Engineer: What surface does this 75-residue minibinder cover on the bacterial copper chaperone CopZ?

The target is: MEKRTIKDVSEIKKTDEGVVIEVVDNTVKAEKVKEIVENCQTGKCDCMPEEVKQKVIFMDFKTDNGKVAIEIKGDLTEEEIKEAMSRSKKEL

The starting binder is: SNELEELIELMKRMFEFRKRQLMSELLKKGFSKKEIEEIFDKEMEKVEKYIKENGADEKELMEMMREFIAEVRAQ

Predicted complex (target, then binder):
Amino acid sequence: MEKRTIKDVSEIKKTDEGVVIEVVDNTVKAEKVKEIVENCQTGKCDCMPEEVKQKVIFMDFKTDNGKVAIEIKGDLTEEEIKEAMSRSKKEL
Amino acid sequence: SNELEELIELMKRMFEFRKRQLMSELLKKGFSKKEIEEIFDKEMEKVEKYIKENGADEKELMEMMREFIAEVRAQ
């Protein structure tokens, strides 16, 4: 069984206020993504490298038309988020 | 208005988020938890008052937050 990370199942889009990580694989459970976001919102999770985390002003879990996404506000580029996700070993 | 109230709610969530992110760092610098809470609460009240009196958009709010955090971390 092939293991999947958030990078494997997501598309990253730049926004005016930061980035949005859209989960494009509909087999990924929304509760799992929400748990990841909530851990980061409470400061109890090393879900991102410290250098990226310092740039994050706000993070929120979103659902829109049945799609799950992570909204990140901060002075971040699409490339910085892709690099951070490449370093993460968290499995879904 | 609803838009103003929504911006103020976003502002409060941003302050809570940043406070949690920086709590450990500021404690290591010698601040007490009480001092940290007071610093963040005081700034949040200032920003709320500014938004209510002058209006703002999200970009302006994010800039105010960046400036505040830079000042806090320079302590």
């Amino acid at each position: 069984m092939e293991k999947r990370t958030i990078k494997d199942v997501s598309e990253i889009k730049k926004t005016d206020e930061g980035v949005v990580i859209e989960v494009v694989d509909n087999t990924v459970k929304a509760e799992k993504v929400k748990e990841i976001v909530e851990n980061c919102q409470t400061g109890k999770c090393d879900c991102m490298p410290e250098e990226v985390k310092q740039k994050v002003i706000f993070m929120d879990f979103k659902t829109d038309n049945g799609k799950v996404a992570i909204e990140i506000k901060g002075d971040l580029t699409e490339e910085e988020i892709k690099e951070a996700m490449s370093r993460s070993k968290k499995e879904l | 208005s609803n838009e103003l109230e929504e911006l103020i709610e976003l502002m409060k969530r941003m302050f809570e988020f940043r406070k949690r992110q920086l709590m450990s760092e500021l404690l290591k610098k010698g601040f007490s938890k009480k001092e940290i809470e007071e610093i963040f609460d005081k700034e949040m009240e200032k920003v709320e008052k500014y938004i209510k009196e002058n209006g703002a958009d999200e970009k302006e709010l994010m800039e105010m937050m960046r400036e505040f955090i830079a000042e806090v971390r320079a302590q």

Analyst: It covers a strand carrying target I57, F58, M59 and D60, with neighbours including Q41 and K73. The binder's first and third helices lie against this patch. The structures and binding outcomes here are all computed predictions, not measurements.

Engineer: Binder R20, in the first helix, only grazes target Q41 and T42. Does R20->N make the binder stick better?

Analyst: Yes, predicted binding improves greatly, making this the current lead. N20 hydrogen-bonds to the target's Q41 backbone and rests against T42. Binder Q21 gains a hydrogen bond to the target's C40 backbone, and binder R73 gains one to target Q54. The short amide probably fits this spot better than a long arginine.

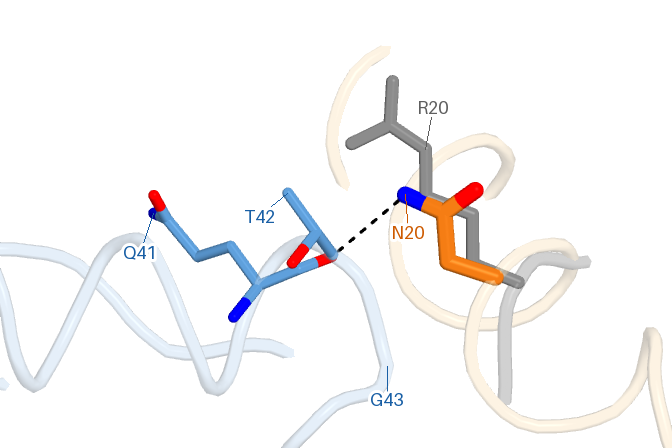
R20->N, with the old side chain gray, the new one orange, and target Q41, T42 and G43 blue. Each close-up shows one of several predicted models, with close polar atoms joined by dashes; the discussion ignores those that don't recur across predictions.

Engineer: Binder E43, in the second helix, and G55, in a loop, make no steady target contact. After E43->D + G55->H, is binding more or less avid?

Analyst: More avid, the prediction suggests, and both mutations join the current lead. Neither new residue engages the target, and binder E58 stops packing against target K73. The contacts don't explain the gain, and neither mutation can be credited alone.

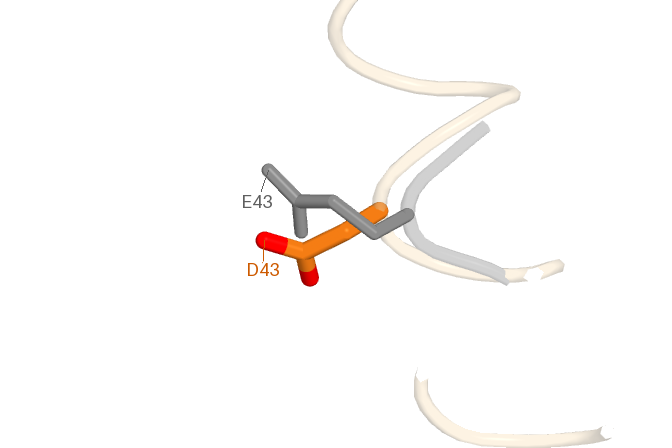
E43->D, with no target residue close enough to draw.

Engineer: First-helix R18 hydrogen-bonds to the target backbone at K53 and V56 and leans on I57, while second-helix E53 has no lasting contact. How does R18->Q + E53->A change affinity?

Analyst: It raises predicted affinity, and this design becomes the current lead. Q18 hydrogen-bonds to the target backbone at V56 and I57, while A53 stays off the interface. An amide can both donate and accept hydrogen bonds, which may suit exposed backbone, although the two mutations' effects aren't separated.

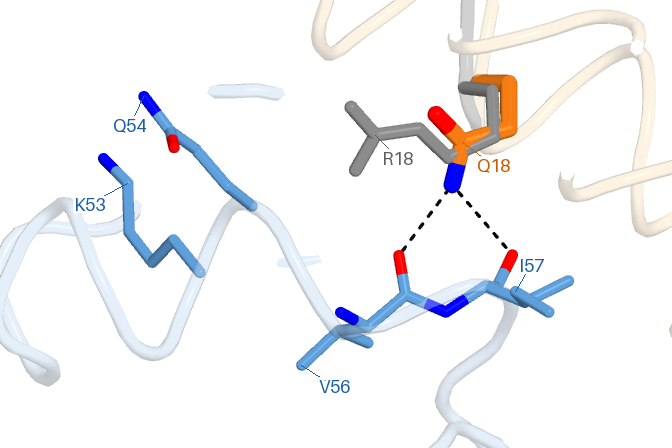
R18->Q beside target K53, Q54, V56 and I57.

Engineer: First-helix R13 lies against target F58 and forms a salt bridge with D60. Does R13->W favour or disfavour binding?

Analyst: It strongly disfavours modelled binding, so R13 stays. W13 still touches target F58 but cannot form the salt bridge. The rigid, bulky ring probably fits poorly, and losing the charge may add to the cost.

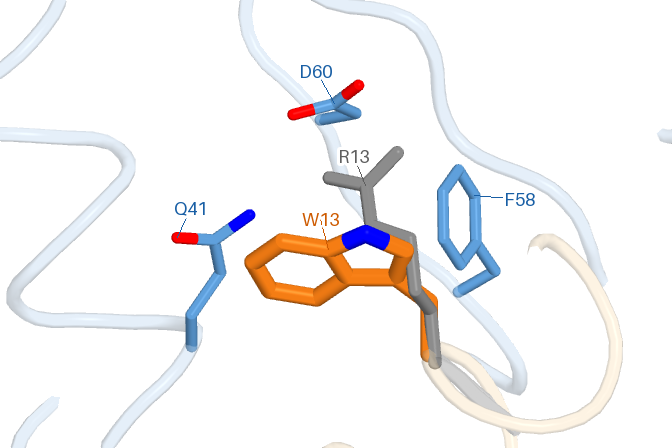
R13->W beside target Q41, F58 and D60.

Engineer: Neither E9 nor M11, in the first helix, steadily touches the target. Is E9->R + M11->A favourable or unfavourable?

Analyst: Neither; it looks neutral in the prediction, and the current lead stands. The replacements also stay clear of the target, which is probably why so little changes.

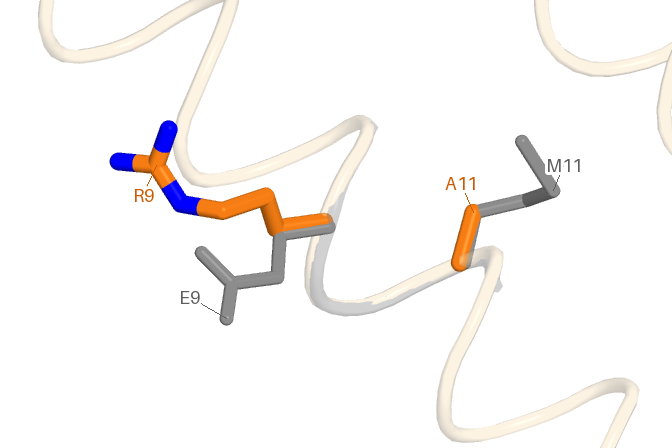
E9->R + M11->A, with no target residue near enough to show.

Engineer: Binder R13 contacts target F58 and D60, and binder Q18 bonds to the target's V56 and I57 backbone. Does R13->P + Q18->Y improve the grip?

Analyst: No, predicted binding is far worse, and the pair is dropped. No reliable bound arrangement emerges, so new contacts can't be described. Proline may disrupt the first helix, and tyrosine may crowd the strand; either or both could be responsible.

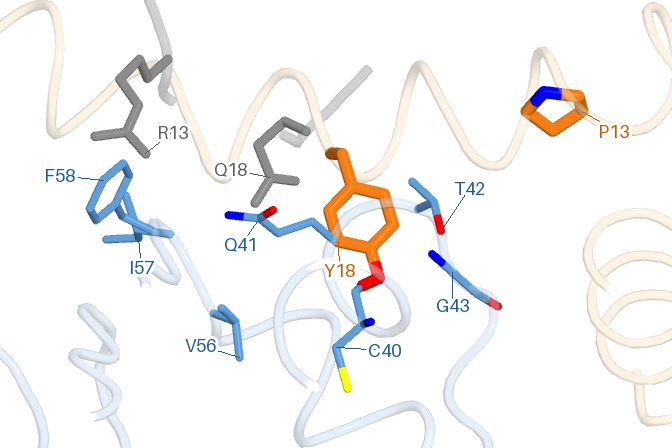
R13->P + Q18->Y, with target residues including Q41, V56, I57 and F58.

Engineer: Take binder Q18 alone, with those same backbone bonds. After Q18->S, does the binder hold on more or less avidly?

Analyst: Much less avidly in the prediction, so Q18 stays. The binder can't be placed with confidence. Serine is polar, but probably too short to reach the backbone that both arginine and glutamine engage.

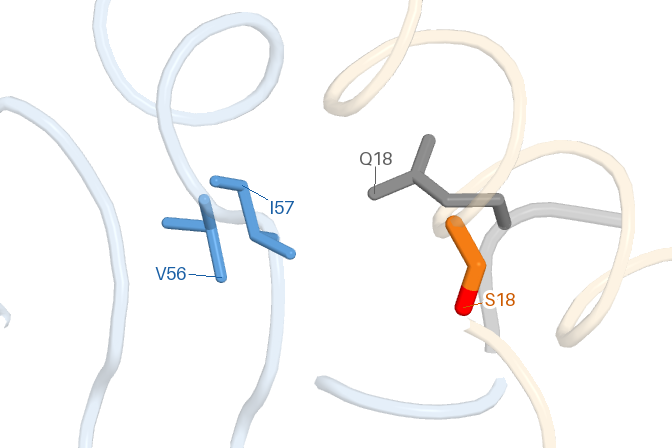
Q18->S beside target V56 and I57.

Engineer: M62, in the binder's third helix, nestles against target E17, I57 and K73. What does M62->D do to affinity?

Analyst: It lowers predicted affinity and isn't kept. D62 touches target K73 and forms a salt bridge with it, but leaves E17 and I57. Binder L10 loses target K73, and binder M14 loses target I57. In return, binder I69 reaches I57, binder R73 bonds to the target's Q54 backbone, and binder E58 no longer sits near the like-charged target E17. Those gains apparently can't replace the original nonpolar packing.

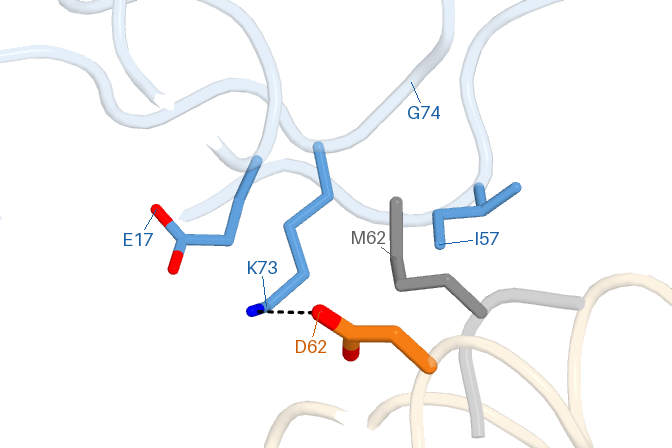
M62->D beside target E17, I57, K73 and G74.

Engineer: Second-helix E45 has no steady partner on the target. Does E45->Q favour or disfavour binding?

Analyst: It is predicted to do neither, leaving the current lead in place. Q45 has no partner either, so this charge seems to matter little.

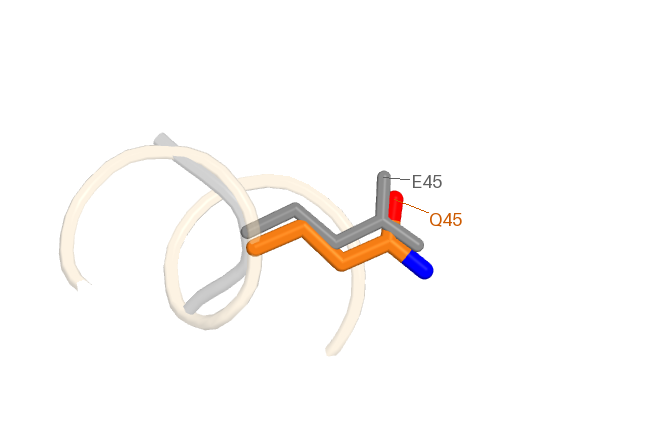
E45->Q, with no target residue within drawing range.

Engineer: Binder R13 meets target F58 and D60, while F17, a helical turn along, packs against target Q41 and V56 through M59. Is R13->M + F17->Q favourable or unfavourable?

Analyst: Neither; computed binding is about the same, and the pair isn't adopted. M13 keeps target F58 without the salt bridge. Q17 touches target Q41 and F58 and hydrogen-bonds to the M59 backbone. Binder E58 regains packing against target K73, while binder Q21 loses its bond to target C40. The new contacts may offset the losses, and in this combination the salt bridge appears dispensable.

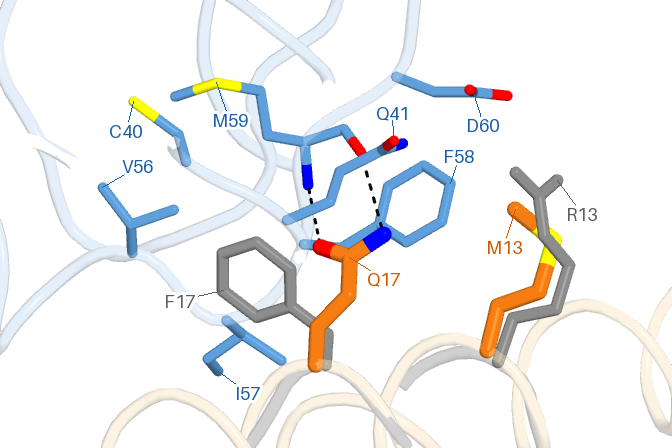
R13->M + F17->Q beside target C40, Q41 and V56 through D60.

Engineer: First-helix Q21 bonds to the target's C40 backbone, and binder R13 has its F58 and D60 contacts. Does R13->K + Q21->I make the binder stick better?

Analyst: No, predicted binding worsens, and neither is carried forward. K13 touches target F58 but makes no salt bridge despite its charge. I21 only brushes target C40, G43 and K53, and its side chain cannot hydrogen-bond. Either lost polar contact could contribute.

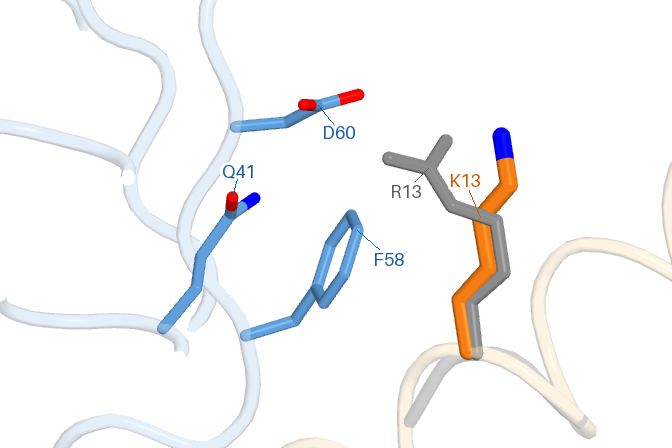
R13->K beside target Q41, F58 and D60.

Engineer: Binder M14 rests on target I57 and F58, next to R13 on target F58 and D60. After R13->L + M14->V, is binding more or less avid?

Analyst: Far less avid, by the prediction, so the current lead holds. There is no trustworthy docked structure. These shorter, branched side chains may fail to reach across the strand, but their effects can't be separated.

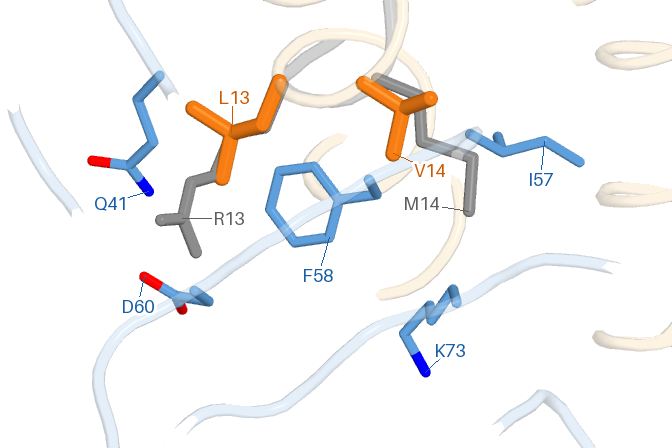
R13->L + M14->V laid onto the earlier design's pose, with target Q41, I57, F58, D60 and K73.

Engineer: Second-helix K33 has no stable target contact, unlike R13 with target F58 and D60. How does R13->Q + K33->E change affinity?

Analyst: It sharply lowers expected affinity, and the design is set aside. The binder shifts on the target, and neither new residue holds a contact. Losing arginine's interactions plausibly contributes, although the charge reversal at binder position 33 could matter too.

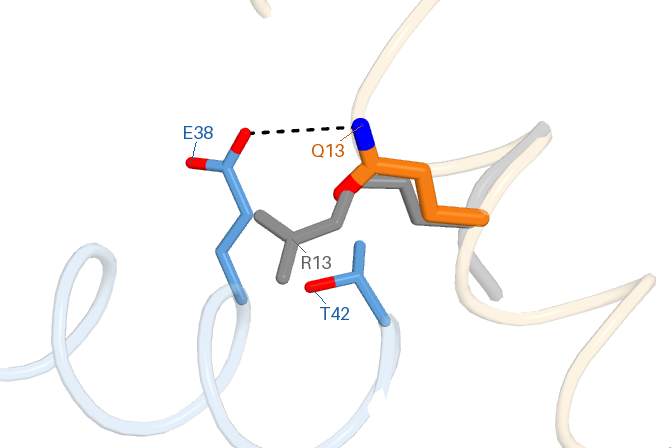
R13->Q, with the old binder laid onto the new pose, near target E38 and T42.

Engineer: First-helix I8 and K12 don't consistently meet the target. Does I8->V + K12->R favour or disfavour binding?

Analyst: Neither, as modelled, and the current lead is unchanged. V8 and R12 also lack steady contacts, and such conservative swaps probably disturb little.

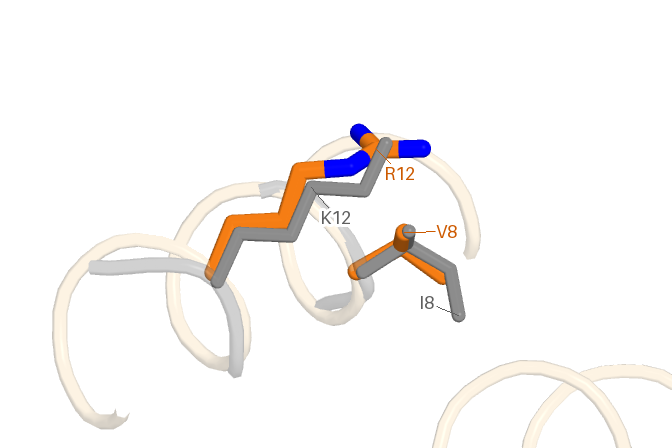
I8->V + K12->R, with no target residue close enough to appear.

Engineer: First-helix K28 and third-helix E63 also lack lasting target contacts. Is K28->S + E63->D favourable or unfavourable?

Analyst: It is predicted to be neutral and isn't retained. Neither shorter side chain gains a contact, suggesting that these positions contribute little to the interface.

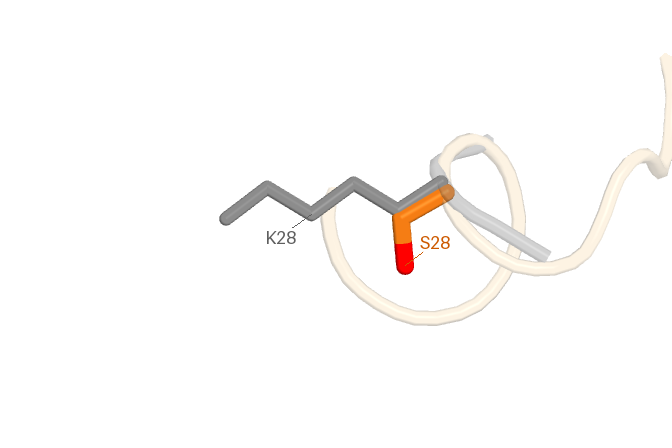
K28->S, with no target residue near enough to draw.

Engineer: Returning to binder R13, against target F58 and paired with D60, does R13->V alone improve binding?

Analyst: No, predicted binding is far worse, and R13 remains. No dependable placement emerges. Valine is short, uncharged and a poor helix former, so it probably can't supply the long, flexible reach of arginine or methionine.

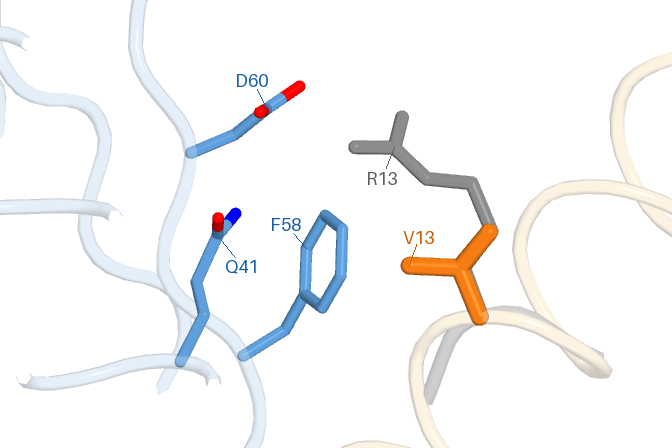
R13->V laid onto the earlier design's pose, with target Q41, F58 and D60.

Engineer: Which design is best overall?

Analyst: The one carrying R20->N + E43->D + G55->H + R18->Q + E53->A. It is predicted to bind far better than the start, with a confidently modelled interface.

Its sequence is: SNELEELIELMKRMFEFQKNQLMSELLKKGFSKKEIEEIFDKDMEKVEKYIKANHADEKELMEMMREFIAEVRAQ

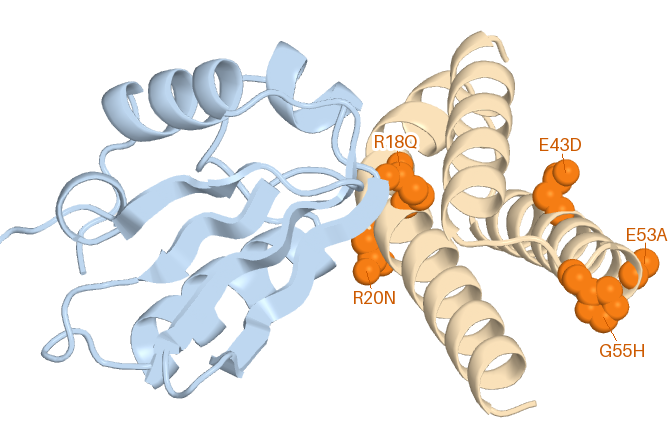
The final complex, with the target pale blue, the binder pale orange, and side chains that differ from the start as orange spheres.

Engineer: What does this target want from a binder?

Analyst: The predictions favour a nonpolar cover over target I57 and F58, supplied by binder L10, M14, F17, M62 and M65, with help from R66. Alongside it, they favour amides that reach the target backbone: binder Q18 to V56 and I57, N20 to Q41, and Q21 to C40. N20 has the clearest support as a single gain. Salt bridges join binder R13, E58 and R73 to target D60, K73 and E50, respectively.

At binder position 13, arginine is the best-supported choice. Methionine holds level when paired with F17->Q, but tryptophan and valine each cost a great deal of predicted affinity. The predictions also argue against shortening binder Q18 to serine or trading M62's packing for aspartate's charge. Mutations away from the interface mostly look neutral, apart from the unexplained gain with E43->D + G55->H.